A phenylalanine on a strand of an archaeal lipoate--protein ligase gave this site its character: a large, greasy ring among loops and a helix that carry charges of both signs. That protein was our target, and the binder was a nanobody of 118 residues.

The target sequence, possibly a single domain of the enzyme, was: MRTITHVYKPKDGKMIRVILALDNGKISKVVFAGDFFIDPPEKIKELENTLNGKGIEEALHLIETLLGEKVNLIGCSIEDFKKALHEAYTKSRA

The starting nanobody was: EVQLQESGGGLVQAGGSLRLSCAASGSLTSSNIMGWYRQAPGKQREVVAVIFSDGDTYYVDSVKGRFTISRDNAKNTVYLQMNSLKPEDTAVYYCNVADSNRPGHAEWGKGTLVTVSS

In silico complex, binder last:
């Protein structure tokens, strides 16, 4: 299983680092790290666990759903997370 | 693992000032992101101020211009200077430390009570 690391730096936001592994085109491991702040902090682990086993289109939708409610995300946006994951996914296929 | 202890809370009249300190038991590094939260009785905990690993800061609108977050990594301490205090600032204040490499593994302090009387 190959793991890639991708760094996405939004123009006006904090860096997001994505560690991604795919198995048969589906997420087998994903880690989000970076200079953003998230409250509650356990939401990041919840997101990472939820994305396991998902394809990219479902994963991008789940990011919107899970970070869009009862979450304070400071330093970057939900769209930044989606773009970071999508770029990591594209990189892993190349 | 980092353990955190807040201090500096107390009773103060509206318009007054307090400085909160949060001492960490472990070493703080430039990768740490630190914040102050508060929780008023019967309310959900809310973010007050954040200092990012690169030194940038964030403040909730209700405290902007009145509160200042800062850090001293050599002393393993983060501070919250609170000026022009208002009764609505009354809450238990908690500090929080996260690592930019592991944002889901935040450590929380035990809290310090700030009471602002009118």
């Amino acid at each position: 299983m190959r793991t890639i690391t991708h760094v996405y730096k939004p123009k006006d936001g904090k860096m997001i680092r994505v560690i991604l592994a795919l198995d048969n085109g589906k997420i087998s491991k994903v880690v989000f790290a970076g200079d953003f702040f998230i409250d509650p902090p356990e939401k990041i682990k919840e997101l990472e666990n939820t994305l396991n086993g998902k394809g990219i289109e479902e994963a991008l939708h789940l990011i919107e759903t899970l970070l869009g409610e009862k979450v304070n995300l400071i330093g970057c946006s939900i769209e930044d997370f989606k773009k970071a994951l999508h770029e990591a996914y594209t990189k892993s296929r190349a | 693992e980092v353990q955190l202890q807040e201090s500096g809370g107390g009773l103060v009249q509206a318009g007054g000032s307090l400085r909160l300190s949060c001492a960490a038991s472990g070493s703080l590094t430039s990768s740490n992101i630190m914040g102050w939260y508060r929780q008023a009785p019967g309310k959900q905990r809310e973010v007050v101020a954040v200092i990012f690993s690169d030194g940038d800061t964030y403040y909730v609108d209700s405290v902007k211009g009145r509160f200042t977050i800062s850090r001293d990594n050599a002393k393993n301490t983060v501070y919250l200077q609170m000026n022009s205090l208002k009764p609505e600032d009354t809450a238990v204040y908690y500090c929080n430390v996260a690592d930019s490499n592991r944002p889901g593994h935040a450590e929380w302090g035990k809290g310090t009570l700030v009471t602002v009387s009118s």

Every structure and outcome here came from calculation, so take them as plausible predictions that no experiment has checked. Residues are numbered sequentially along each chain, with no antibody numbering scheme.

At the start, the nanobody's I33, Y37, V50 and F52 gathered around that phenylalanine, the target's F37. Its D54 and D56 paired with the target's K14, while CDR3 reached from the target's G34 across to the helix bearing P41 and K45. Each design was made from the current lead and compared with it.

We began with N101->R in CDR3, which the calculation scored as about neutral. The asparagine had hydrogen-bonded to the target's R17, whereas the arginine only grazed R17 and A33, and the binder's D56 stopped packing against the target's K14. That hydrogen bond seemed dispensable, but the starting design stayed the lead.

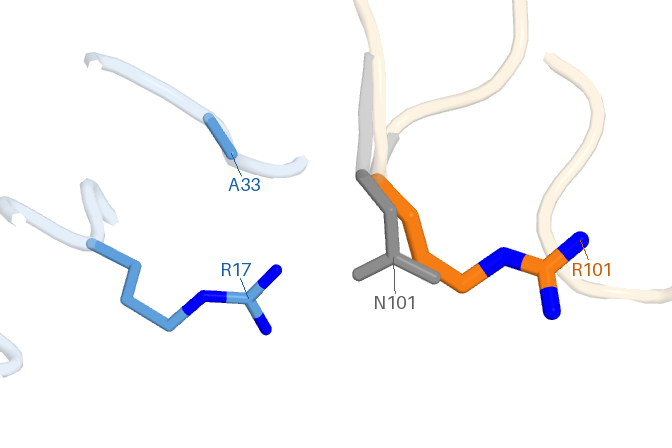
N101->R near the target's R17 and A33, with the old side chain in gray, the new one in orange and target residues in blue. Dashes in these pictures mark polar contacts in a single prediction; a bond that most other predictions lack is treated as absent in the text.

F52->Y, in CDR2, was expected to hurt. The phenylalanine had nestled among the target's K14, D35, F36, F37, I74 and G75; with tyrosine, the complex could not be placed reliably. Perhaps the extra hydroxyl found no room or partner there, though without a trustworthy structure that remained a guess.

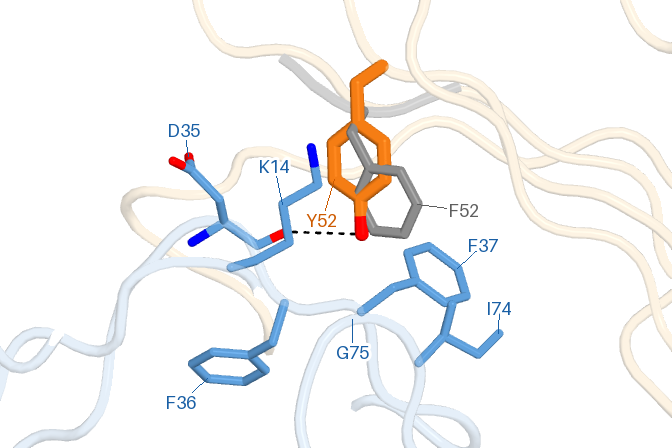
F52->Y among the target's K14, D35, F36, F37, I74 and G75.

The calculation favored A98->R, near the beginning of CDR3. Alanine had made no lasting contact. Arginine lay against the target's F37 and P41 and hydrogen-bonded to the backbone of I38, although the binder's F52 let go of the target's G75. A long side chain with a polar tip apparently used space that alanine had left empty. This became the current lead.

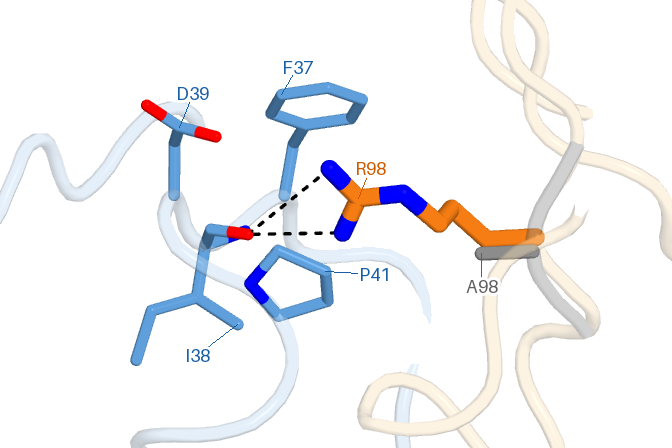
A98->R beside the target's F37, I38, D39 and P41.

Next came R98->L with N101->D, both in CDR3, a pair computed to be unfavorable. Leucine still touched the target's F37 but gave up P41 and the I38 backbone bond. Aspartate turned the hydrogen bond with the target's R17 into a salt bridge. Losing arginine's reach was a plausible cause, but the two changes could not be separated.

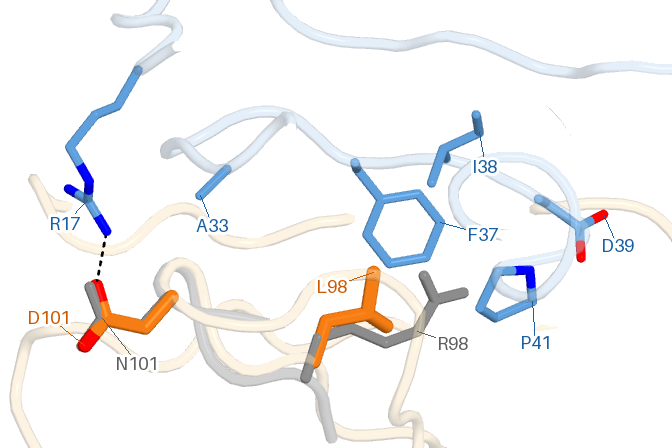
R98->L and N101->D with the target's R17, A33, F37, I38, D39 and P41.

S100->N, also in CDR3, was expected to make little difference. Both residues made a backbone-to-backbone hydrogen bond with the target's G34, and the packing merely shifted from D35 to G34. One small polar side chain seemed able to stand in for another, and the lead kept its serine.

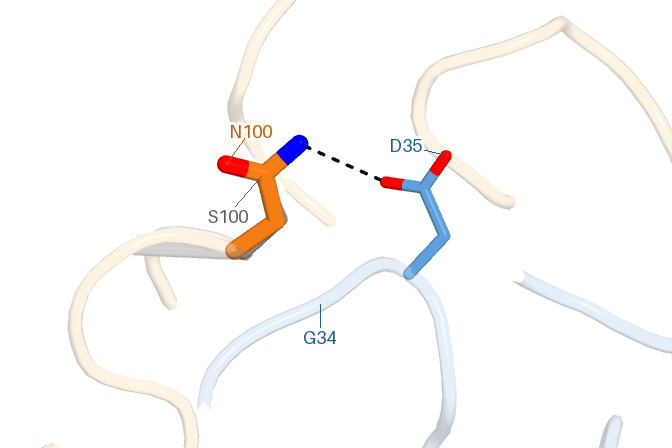
S100->N next to the target's G34 and D35.

V50->K in CDR2, together with N101->H in CDR3, was strongly disfavored by the calculation. Valine had rested on the target's F37 and asparagine had bonded to R17, but the new design gave no dependable arrangement. Burying a lysine's charge in a greasy patch is usually costly, which made it the likelier suspect, although histidine may have contributed.

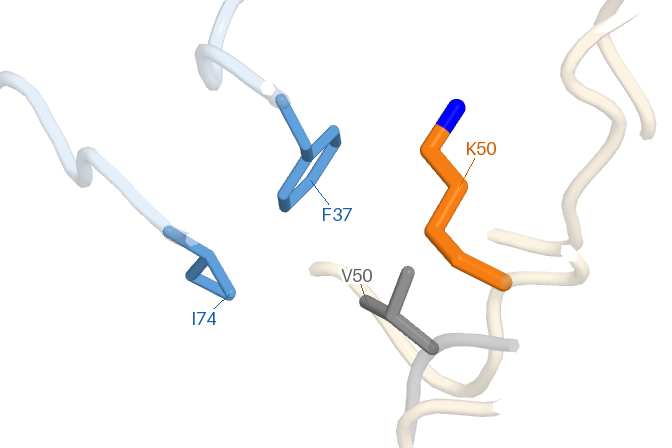
V50->K near the target's F37 and I74.

In CDR2, S53->N was computed to be favorable. Serine and asparagine each hydrogen-bonded to the target's D35, so the contacts did not explain the gain. The longer amide may simply have met the aspartate at a better angle. The current lead now carried R98 and N53.

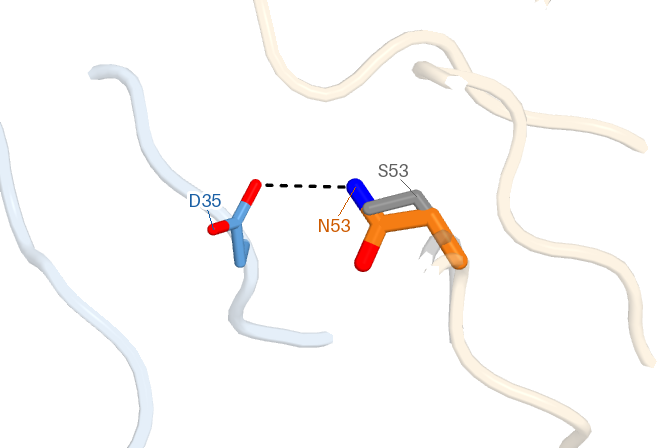
S53->N beside the target's D35.

R102->D reversed a charge in CDR3 and was expected to help. The arginine had held no stable contact, while the aspartate formed a salt bridge with K45 on the target's helix. The binder's S100 also settled against the target's G34. Offering an acid to a nearby lysine was the likely benefit, and D102 joined the lead.

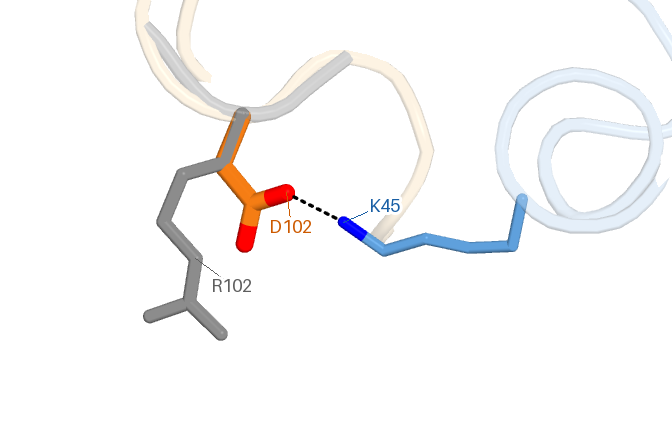
R102->D with the target's K45.

Two positions along, G104->R was disfavored by the calculation. Glycine had only brushed the target's P41, E42 and I44. Arginine packed against I44 and K45 and formed a salt bridge with the target's E48, but the bridge from the binder's D102 to K45 disappeared. The new contacts may have cost more than they offered, by crowding the loop or restricting its shape.

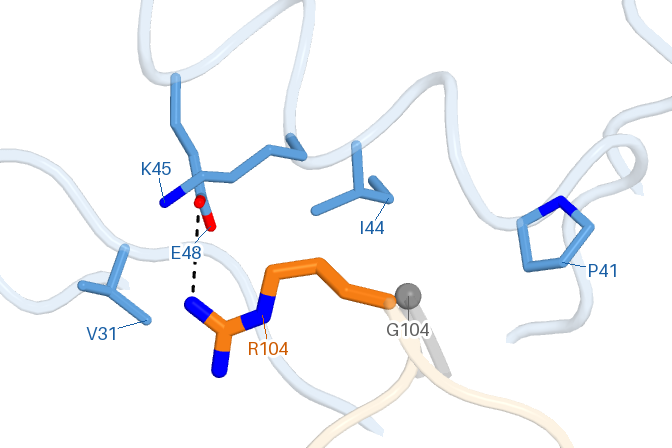
G104->R near the target's V31, P41, I44, K45 and E48.

I33->T in CDR1, combined with D56->N in CDR2, was expected to hurt. Position 33 moved its packing from the target's D35 to F37. The uncharged asparagine lost the salt bridge to the target's K14, and the binder's S100 lost a hydrogen bond it had by then made to D35. Those polar losses offered an explanation, without telling us which change mattered more.

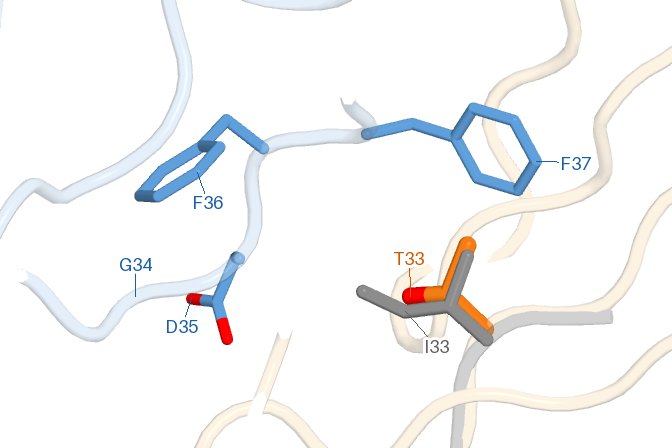
I33->T beside the target's G34, D35, F36 and F37.

Back in CDR3, R98->E was computed to be unfavorable. Glutamate kept the contacts with the target's F37 and P41 and the bond to the I38 backbone, and even packed on I38. Elsewhere, the binder's I33 reached the target's F37, and its framework V47 slid from F37 and D39 toward N72 and I74. With so much retained at position 98, charge was the probable difference, since the target's acidic D39 lay close by.

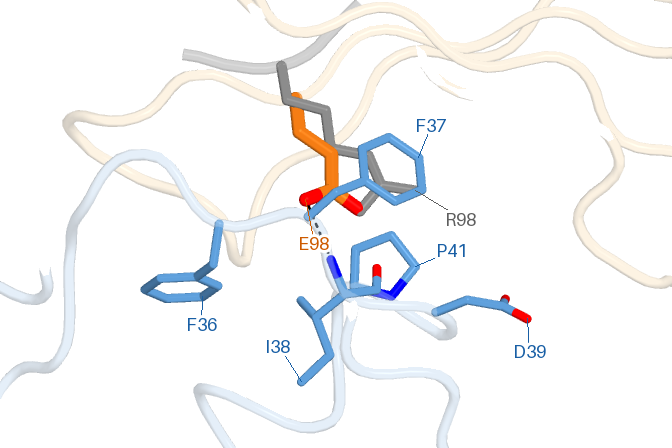
R98->E with the target's F36, F37, I38, D39 and P41.

The calculation disfavored P103->A, in CDR3. Proline had packed against the target's A33 and F36, and alanine reached only F36. The ring probably provided both a snug nonpolar surface and some stiffness for the loop, so the lead retained it.

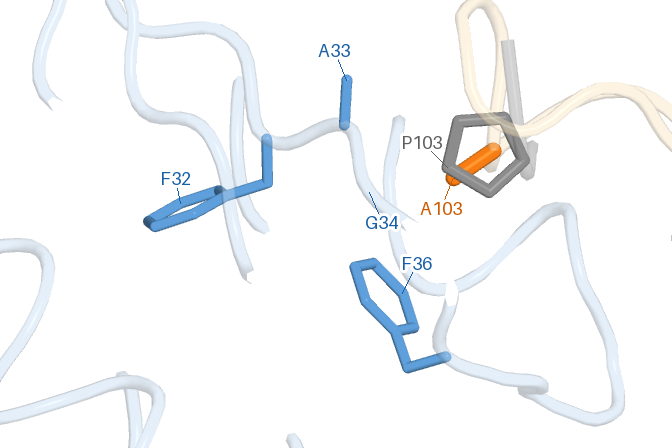
P103->A near the target's F32, A33, G34 and F36.

F52->L, in CDR2, came out roughly even in the calculation. Phenylalanine had touched the target's K14, F36, F37 and I74, while leucine kept only K14. The binder's I33 picked up F37, and its S100 stopped packing on G34. An aromatic ring was apparently not essential, perhaps because a neighbor could compensate, but the lead stayed as it was.

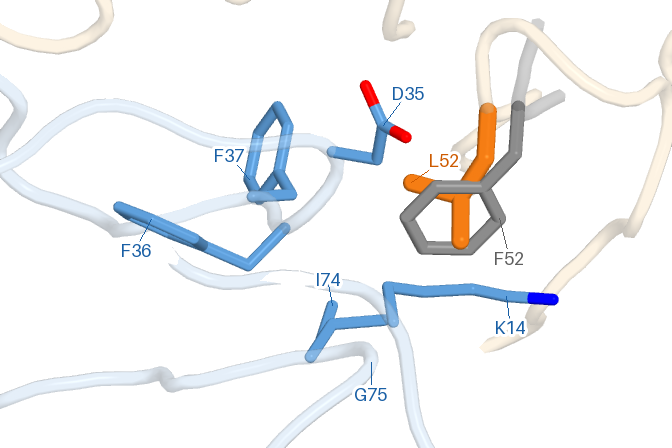
F52->L among the target's K14, D35, F36, F37, I74 and G75.

Trimming CDR3 with S100->A was expected to hurt. The backbone bond to the target's G34 survived, but the hydrogen bond to D35 and the packing on both residues were gone. Since asparagine had been tolerated here, the position seemed to need a polar side chain able to engage that loop.

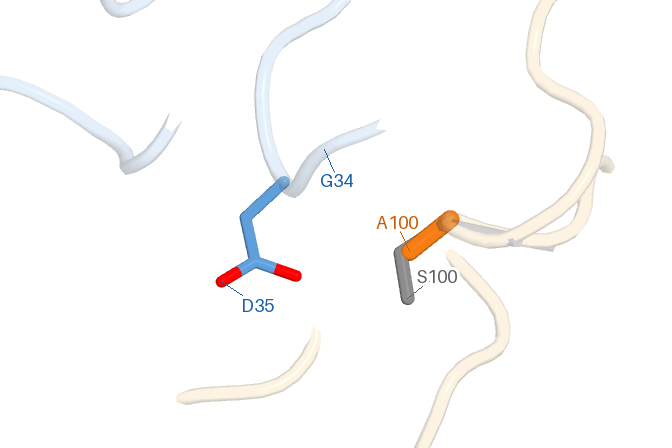
S100->A next to the target's G34 and D35.

S100->D with N101->P, neighbors in CDR3, was computed to be highly unfavorable. Aspartate bridged to the target's R17 and still bonded to the G34 backbone, but it put a negative charge beside D35. Proline lost the R17 hydrogen bond and found no replacement. The binder's N53 also released the target's D35, while I33 gained F37. Charge repulsion, a backbone constrained by proline, or both could have been responsible.

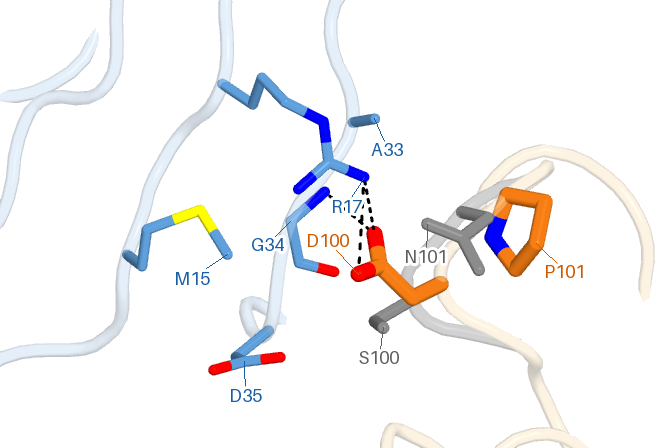
S100->D and N101->P with the target's M15, R17, A33, G34 and D35.

The calculation strongly disfavored F52->N in CDR2. In place of phenylalanine's broad packing, asparagine merely skimmed the target's K14 and D35. The binder's N53 lost its bond to D35, and its V47 came off the target's D39. Taken with leucine and tyrosine, this suggested that position 52 wanted a sizeable, wholly nonpolar side chain.

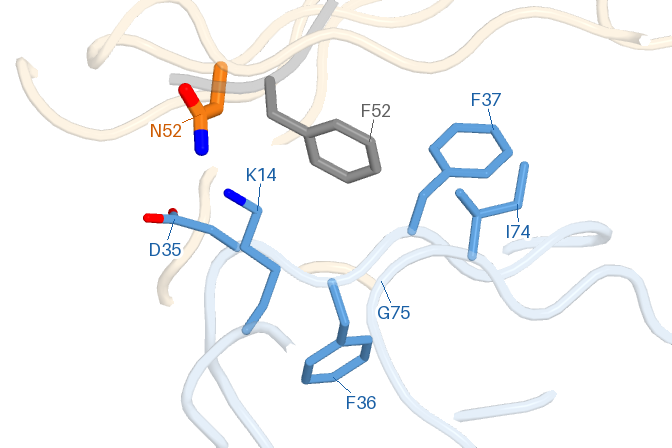
F52->N among the target's K14, D35, F36, F37, I74 and G75.

S100->N and N101->R, made together in CDR3, were expected to help. Asparagine preserved serine's hydrogen bonds to the target's G34 and D35, and its packing on G34. Arginine gave up the bond to R17 and only grazed A33, so the contacts did not account for the gain. Each change had been neutral alone on an earlier lead; the pairing or the altered surroundings may have mattered. Both entered the current lead.

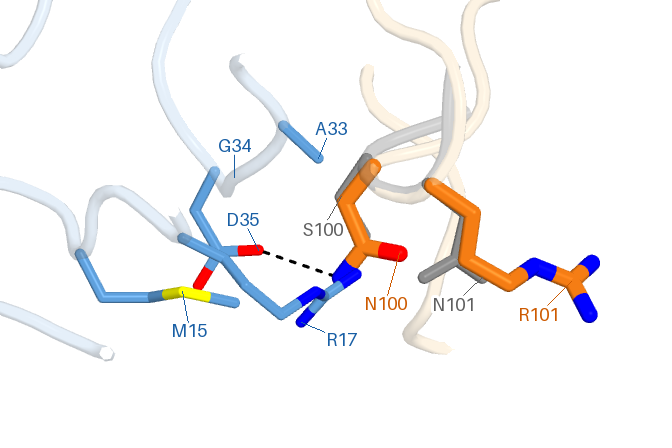
S100->N and N101->R with the target's M15, R17, A33, G34 and D35.

G104->E, in CDR3, was expected to hurt badly. Glutamate traded glycine's light contacts with the target's helix for a faint touch on K45, without a salt bridge. The binder's N100 lost its bond to the target's D35, and packing shifted across CDR1 and CDR2. With both charges disfavored here, glycine's small size or flexibility looked like the important property.

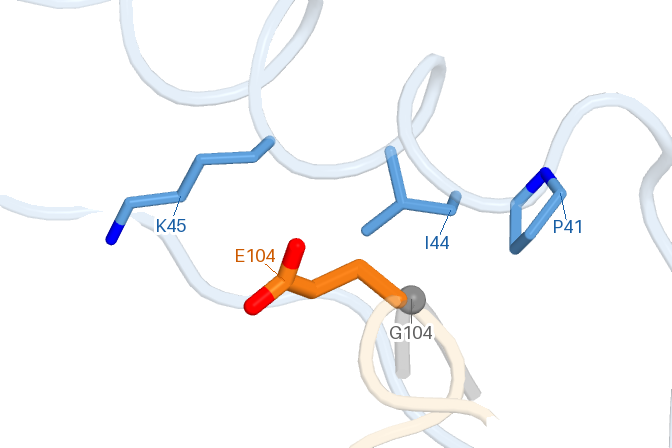
G104->E near the target's P41, I44 and K45.

In CDR1, T29->S with S31->N was computed to be unfavorable. Neither position held a lasting contact with the target, before or after. Yet the binder's I33 moved from the target's D35 to F37, its N53 lost the bond to D35, and its F52 left G75. The effect was presumably indirect, through the shape of the loop, and could not be assigned to either change.

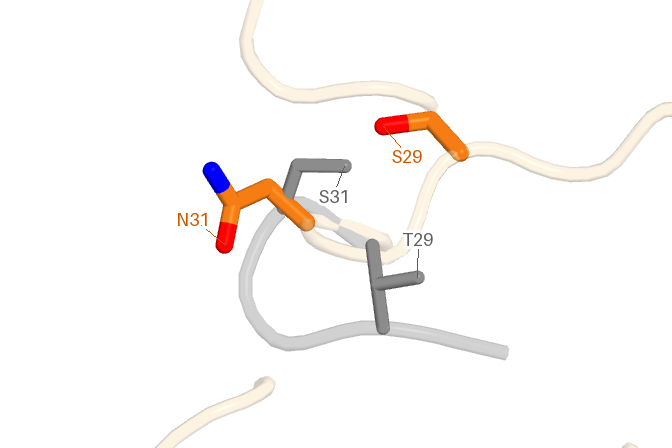
S31->N and T29->S, with no target residue close enough to be drawn.

The best design overall therefore carried S53->N, A98->R, S100->N, N101->R and R102->D. The calculation favored it over the start by a wide margin and modelled its interface with confidence.

Its sequence was: EVQLQESGGGLVQAGGSLRLSCAASGSLTSSNIMGWYRQAPGKQREVVAVIFNDGDTYYVDSVKGRFTISRDNAKNTVYLQMNSLKPEDTAVYYCNVRDNRDPGHAEWGKGTLVTVSS

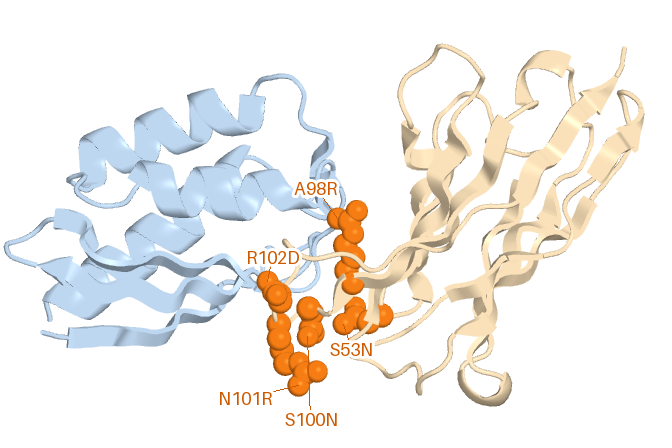
The whole final complex, with the target in pale blue, the binder in pale orange and the side chains that differ from the start as orange spheres.

So what did this target want? Around its F37, the predictions favored a nonpolar cover, supplied by the binder's Y37, V47, V50 and F52, with Y58 resting on the target's I74 nearby. Leucine was tolerated at binder position 52, while tyrosine and asparagine were not. At position 98 they favored arginine, long enough to span the target's F37 and P41 and bond to the I38 backbone, and positively charged near D39.

Around that core, the predictions favored matched polar partners. The target's D35 took neutral hydrogen-bonding side chains from binder positions 53 and 100, with the backbone at 100 bonded to the target's G34. The target's K45 suited an aspartate at 102, and its K14 stayed paired with the binder's D54 and D56. Proline at 103 and glycine at 104 appeared to keep CDR3 fitted to the surface, while the arginine at 101 had no clear role in the contacts.

The things to avoid, on these predictions, were polar groups at binder position 52, an acid at 98, alanine at 100 or 103, and a large charged side chain at 104. A lysine at 50 and an acid at 100 were also suspect, though each was seen only alongside another change. And a new salt bridge was no guarantee of a better prediction when it came at the expense of contacts already in place.